A minibinder for a Yersinia tail fiber assembly protein

The starting design is a helical minibinder of 91 residues, modelled against a tail fiber assembly protein from Yersinia. All structures and binding changes described here are computed, and none is measured in the lab.

Target sequence: AVLRSADSSVWEYQPDHRGEIRYSTAAGTVVTVSEMGDYPAHTTDIAPNSSFDKWDGVKWVADSNMIAALARRHRDAFIKTTDSITVIDYSIDDSPLTDTQRAELTATRAAYRAWPTVENWPQVELPELPQWLLIEAVNQGYIVPDWPPVV

Starting design: GLSEEFRRAIEEMRELLEELRRAMERRERAGGKKLSKEEARLLRKIFELYEKVKGSEDAEEFLRNVRREIERIPDEPFREMLLEYLERLAQ

Co-folded model of the target and the binder:
Amino acid sequence: AVLRSADSSVWEYQPDHRGEIRYSTAAGTVVTVSEMGDYPAHTTDIAPNSSFDKWDGVKWVADSNMIAALARRHRDAFIKTTDSITVIDYSIDDSPLTDTQRAELTATRAAYRAWPTVENWPQVELPELPQWLLIEAVNQGYIVPDWPPVV
Amino acid sequence: GLSEEFRRAIEEMRELLEELRRAMERRERAGGKKLSKEEARLLRKIFELYEKVKGSEDAEEFLRNVRREIERIPDEPFREMLLEYLERLAQ
């Protein structure tokens, strides 16, 4: 399309990309071009591969810091939710935890605290839970995450 | 003796399974996704009782029915972890 230049002495040709779909390189979100002229700055026609991608100036790459932060949130959610089970007088059906159950609880929480040190972390399975603890944690509000993510 | 104790345990598993099925239906009707205290108690008792009777055809049939009820749990990550646990018990 033809638009008048700012100096008013020359007609300038401007491209018309309106309606085209772009992706913000800052956020990965869709940008629909609504104005005439060059493409909006900081956009690309390449869609991210996942919500965990960041733009490196050329392409989308997995954001390792974001994935690690989410993994830590999952570890912290388990620890926080199971804090209530660690109290000395915690009971299941009016019976206190057995010595074996208390040892399992302690060991599982220790494994979760150490989880960031395992090989290939953060894209590895969360530590396993004894069945009784899984059921108790979910009953206390724990939401089992879907982890690791597909990237 | 031993045969009578085993038979009584199988009848108890049948009762627990029926109670679990009804508790899950109540939760589903109410739209809840969180495991109820009643469901947690029943699941724990079913798993504990299964340890006493595993290896029989009757116990394996009831375990298959337990699997069917667990498959109705809408929380996919929790459901999958319980199903994995059942697979280990069946071995």

The binder sits on its second and fourth helices. From helix 2, Lys37 and Ala40 touch the target's Asn139, Arg41 and Arg44 meet its Asp93, and Phe47 rests on its Gln131 and Ile135. From helix 4, Pro77, Phe78, Met81 and Leu82 cover a patch that includes the target's Leu134, Ile135, Val138 and Val144. Further along, Tyr85 lies against target Gln131, and Arg88 pairs with target Glu128.

Each design is compared with its parent, the best design so far. Mutations always refer to the binder.

What does R41K/P77A/F78L do? Predicted binding is reduced, and no reliable pose emerges. In the parent, Arg41 leans on target Asp93, Pro77 on Val144, Pro145 and Asp146, and Phe78 on Leu134, Val138 and Val144. Every replacement is smaller, so lost packing is a plausible cause. The starting design remains the parent.

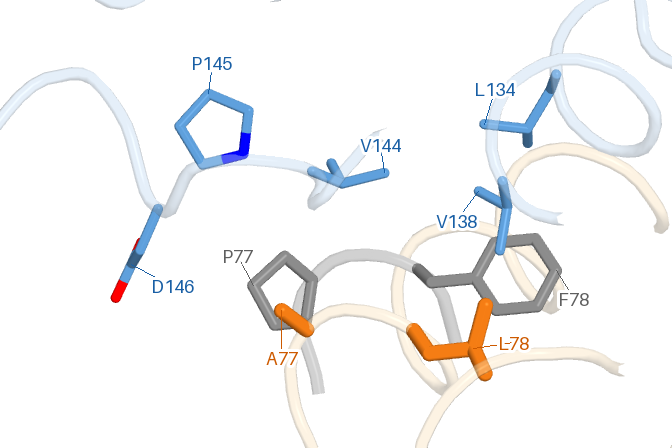
F78L and P77A are laid onto the parent's pose near Leu134, Val138 and Val144 to Asp146, with old side chains gray, new ones orange and target residues blue. These views use one predicted model apiece and draw its polar contacts as dashes; the text follows the consensus of the predictions, so the two can differ.

How does K34E/L43Y/F78Y fare? It is computed to be unfavorable, with no dependable placement, and is dropped. The binder's Lys34 and Leu43 only graze target Gly141 and Ile135 in the parent. Tyrosine at 78 may bring a hydroxyl into a nonpolar patch, though the other mutations could also be responsible.

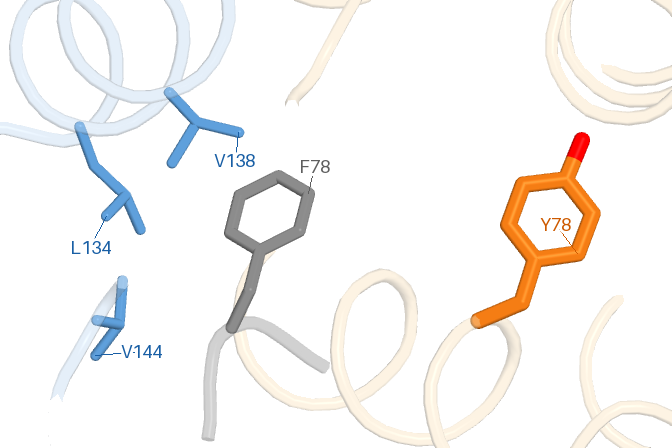
F78Y is overlaid on the parent's pose beside target Leu134, Val138 and Val144.

What about K37T/F78W? The pair is predicted to destabilize the complex and is not kept. Threonine shortens the side chain that reaches target Asn139, while tryptophan may be too bulky for the space Phe78 fills. With the pose uncertain, both ideas are inferences.

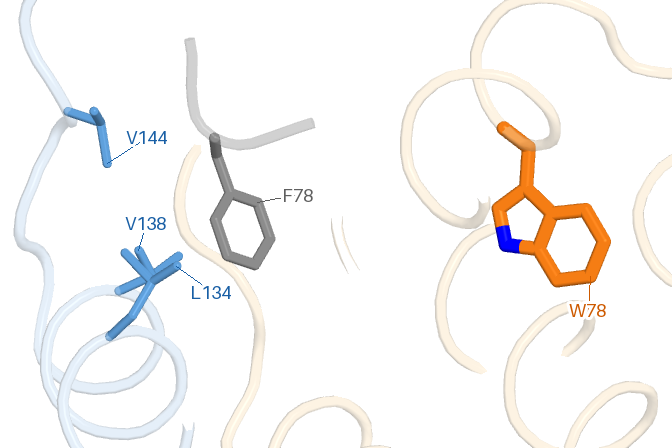
F78W is set on the parent's pose with target Leu134, Val138 and Val144.

What follows from L16A/E76R/E84R? Predicted binding is greatly improved, and this design becomes the parent. None of the original residues has a steady target contact. Now Arg76, on helix 4, forms a salt bridge with target Asp146, and the binder's Arg44 gains packing on Ile135. Ala16, on helix 1, and Arg84 make no lasting contact here. Trading glutamates for arginines probably suits the acidic surroundings, but no single mutation can be credited.

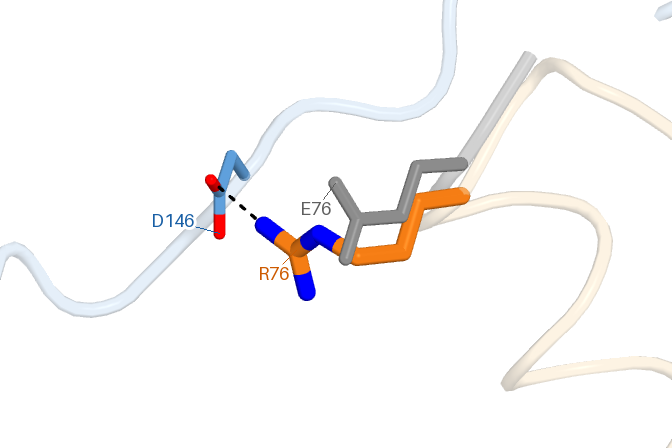
E76R is shown with target Asp146.

How does the model respond to K37P/F47M/F78L? This design is far less likely to bind, by the model, and cannot be placed reliably. It gives up the aromatic rings that rest on target Gln131 and Ile135 (Phe47) and on Leu134, Val138 and Val144 (Phe78). Proline may also disturb helix 2. The parent stands.

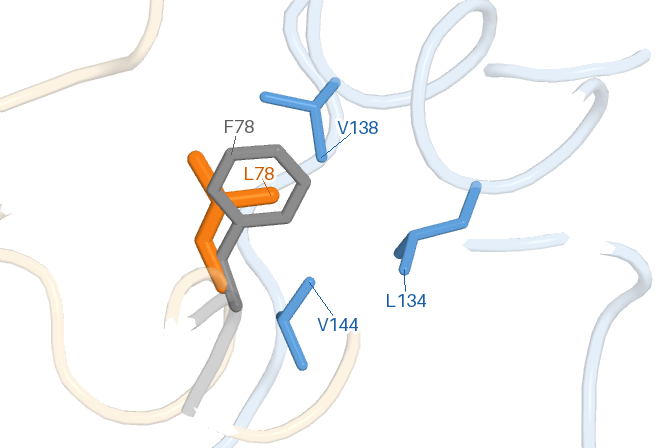
F78L is superimposed on the parent's pose near target Leu134, Val138 and Val144.

What happens with L43M/P77Y/R88Y? The combination is predicted to be very harmful and is discarded. Leu43 hardly reaches the target, but tyrosine may crowd the loop where Pro77 sits, and Tyr88 lacks the charge to pair with target Glu128. No trustworthy pose is available to check this.

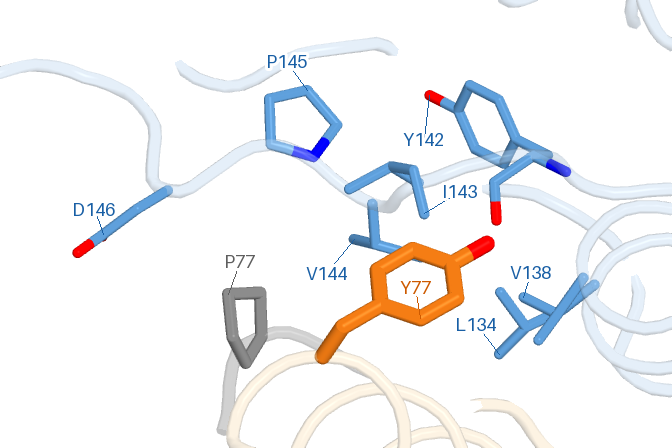
P77Y is laid onto the parent's pose by target Leu134, Val138 and Tyr142 to Asp146.

And A40I/M81I/R88Y? It is computed to be strongly unfavorable, leaving the pose unresolved and the parent in place. Isoleucine adds bulk where Ala40 meets target Asn139, and replaces the flexible Met81 over Leu134 and Val144 with a stiffer, branched shape. The charge facing Glu128 is removed too. Any of these could matter.

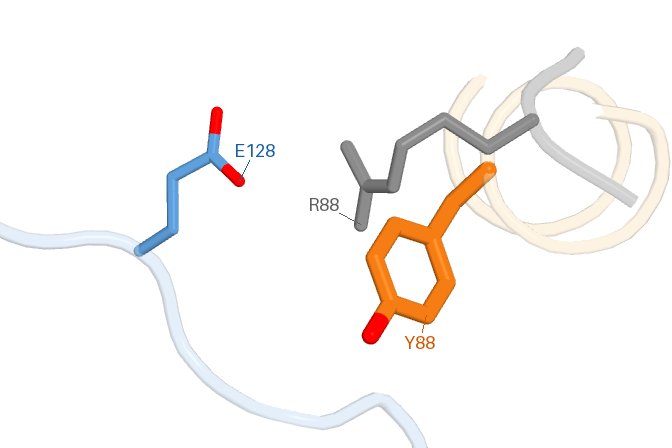
R88Y is overlaid on the parent's pose opposite target Glu128.

Where does L35V/F47L/Y85W lead? Predicted binding falls sharply, without a settled pose, so the mutations are dropped. In the parent, the loop residue Leu35 lies on target Val138, while Phe47 and Tyr85 both contact Gln131. Shrinking the first two and enlarging the third may spoil the fit along this target helix.

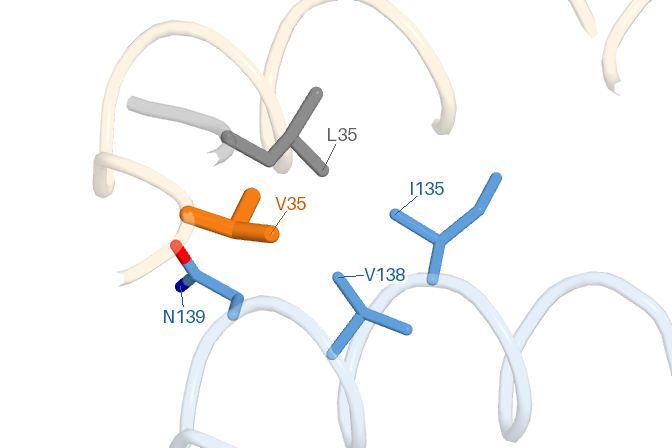
L35V is set on the parent's pose near target Ile135, Val138 and Asn139.

What is the effect of P77D/F78N? These mutations are predicted to destabilize the complex severely and are not retained. The model finds no convincing pose. Polar groups probably make poor partners for target Leu134, Val138 and Val144, and an aspartate could repel target Asp146.

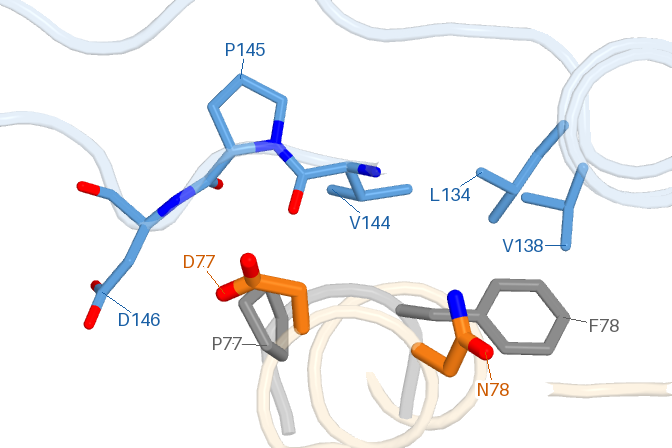
F78N and P77D are laid onto the parent's pose with target Leu134, Val138 and Val144 to Asp146.

What does D58A/F78M bring? Predicted binding is much reduced, and the parent stays. Position 58, on helix 3, has no steady target contact either way. Met78 still reaches target Leu134 and Val144 but misses Val138. The binder's Phe47 and Leu82 lose Ile135, and Leu82 also loses Leu134. New contacts from Lys37, Ala40 and Met81, to the target's Asn139 backbone, Ile135 and Leu129 respectively, apparently do not compensate. This suggests that the phenyl ring helps seat its neighbors, although D58A may contribute.

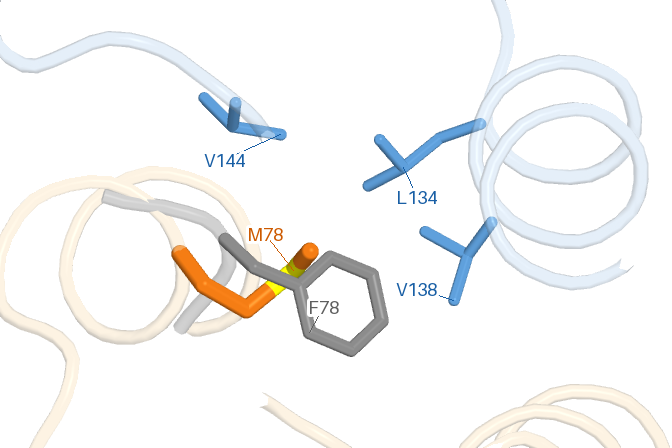
F78M is shown with target Leu134, Val138 and Val144.

How does L35A/A40K/P77F turn out? By the model, it is much less likely to bind, and it is set aside with no reliable pose. Alanine trims the side chain resting on target Val138, while lysine and phenylalanine add bulk near Asn139 and the loop from Val144 to Asp146. Both lost packing and crowding are possible.

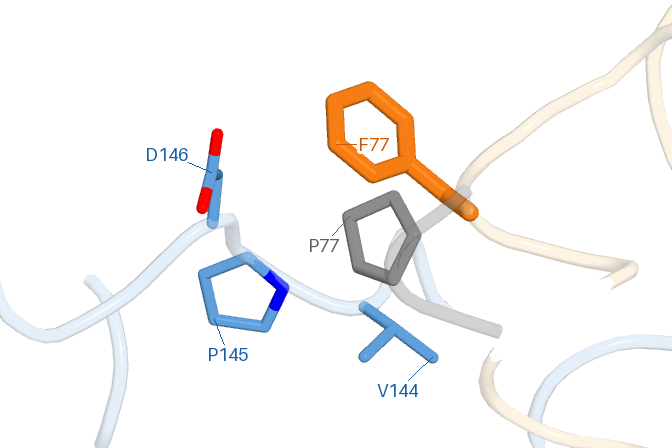
P77F is superimposed on the parent's pose beside target Val144, Pro145 and Asp146.

What comes of F6E/K37R? The pair is predicted to be helpful and is carried forward in a new parent. Position 6, on helix 1, has no steady target contact before or after, and Arg37 only brushes target Asn139, as the lysine does. The backbone of binder Leu35 gains a hydrogen bond to Asn139. That may help, but the mutated residues' own contacts do not explain the gain.

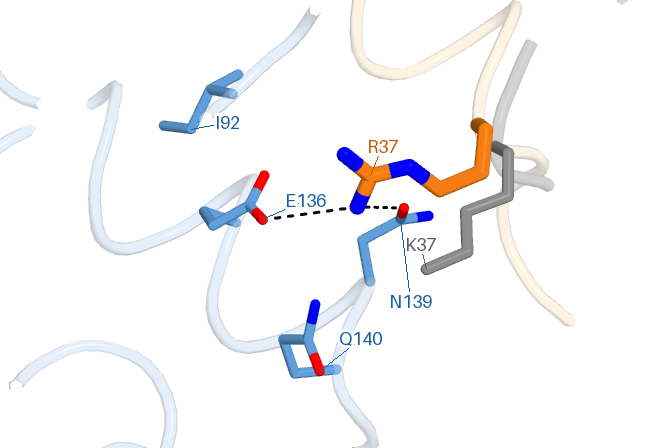
K37R is shown among target Ile92, Glu136, Asn139 and Gln140.

What does R44K/D75S do? It is computed to be highly unfavorable and is dropped. The parent's Arg44 forms salt bridges with target Asp93 and Glu136 while lying on Ile135, whereas Lys44 only skims them. Ser75, in a loop, just grazes Val144. The binder's Tyr85 gains contacts with Leu129 and Leu134, but Leu35 loses its hydrogen bond and Arg41 leaves Asp93.

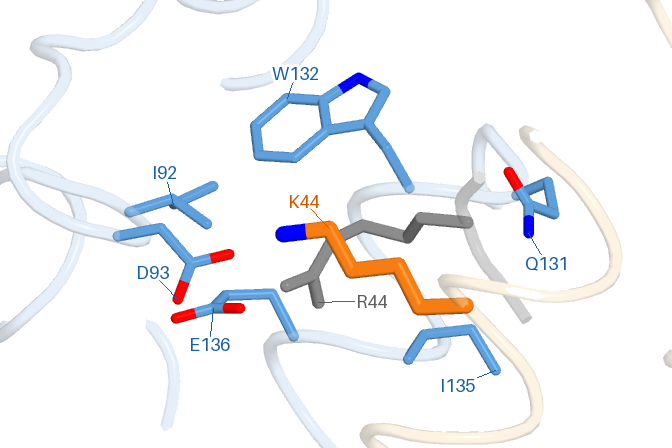
R44K is shown with target Ile92, Asp93, Gln131, Trp132, Ile135 and Glu136.

How does R44K/A59I compare? Predicted binding drops steeply, so the parent is kept. Lys44 holds target Glu136 and Ile135 but lets go of Asp93, and the hydrogen bond from Leu35 disappears. Position 59, on helix 3, stays out of steady contact, which points toward the lysine without proving it responsible.

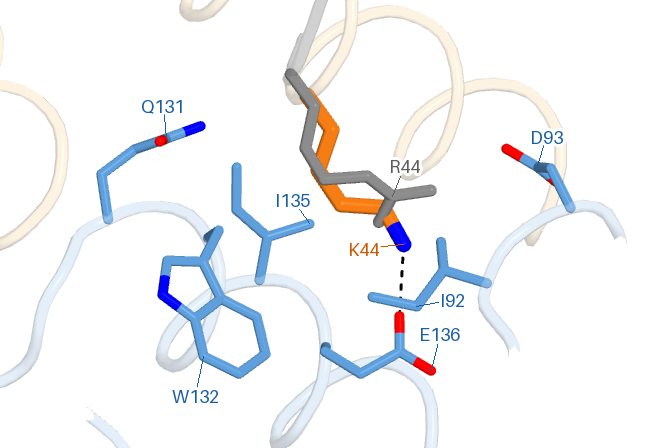
R44K is drawn amid target Ile92, Asp93, Gln131, Trp132, Ile135 and Glu136.

And R44K/Y50M? This pairing is predicted to be harmful and is not adopted. Lys44 now keeps target Asp93 and Ile135 but loses Glu136, and position 50 has no steady contact in either form. The binder shifts: its Lys34, Leu35 and Phe47 gain packing on Gly141, Val138 and Leu134, while Phe78 leaves Val138, Arg41 leaves Asp93 and the Leu35 hydrogen bond is lost. Arginine's broad charged tip seems able to span both acids in a way that lysine's single amine cannot.

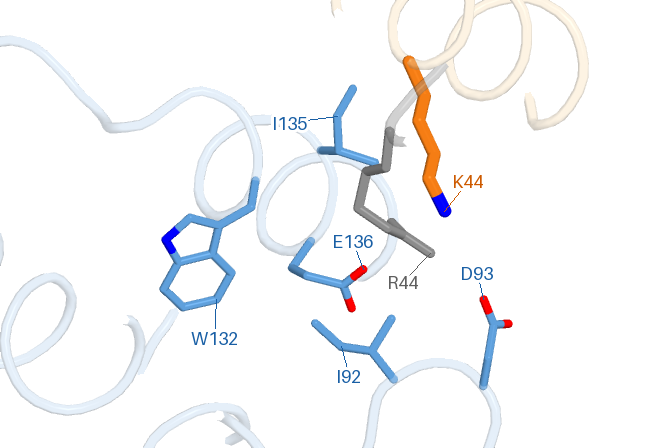
R44K appears with target Ile92, Asp93, Trp132, Ile135 and Glu136.

What results from R44K/A59I/P77G? It is predicted to destabilize the complex greatly and is discarded. Unlike R44K/A59I, it yields no dependable pose. Glycine removes the ring that rests on target Val144, Pro145 and Asp146 and may loosen helix 4, possibly compounding the change at 44.

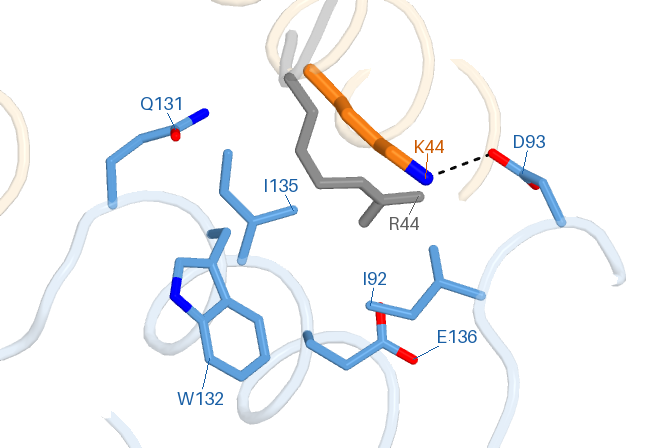
R44K is shown near target Ile92, Asp93, Gln131, Trp132, Ile135 and Glu136.

Which design is best overall? It is the one carrying F6E/L16A/K37R/E76R/E84R, which is computed to be far more favorable than the start and has a confidently predicted interface. In this model, its Arg84 also forms a salt bridge with target Glu125.

Final design: GLSEEERRAIEEMREALEELRRAMERRERAGGKKLSREEARLLRKIFELYEKVKGSEDAEEFLRNVRREIERIPDRPFREMLLRYLERLAQ

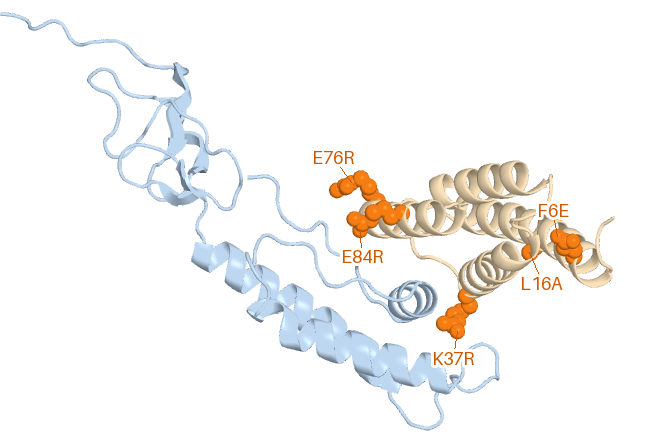
The whole final complex has the target in pale blue, the binder in pale orange and side chains that differ from the start as orange spheres.

What does this target want from a binder? The predictions favor a nonpolar center bordered by positive charge. In the center, the binder's Phe78, Phe47, Met81 and Leu82 together cover target Leu134, Ile135, Val138 and Val144. Compact Pro77 fits the loop from Val144 to Asp146, Tyr85 rests on Gln131, and the Leu35 backbone bonds to Asn139. Around them, arginines meet the target's acids: Arg41 lies on Asp93, Arg44 spans Asp93 and Glu136, Arg76 pairs with Asp146, Arg84 with Glu125 and Arg88 with Glu128.

The predictions argue against replacing Phe78 or Pro77, whether with smaller, larger or polar residues, and against lysine at 44, tyrosine at 88 or losing the ring at 47. Since these mutations always come with others, the advice rests on recurring patterns and is not proven for any single position.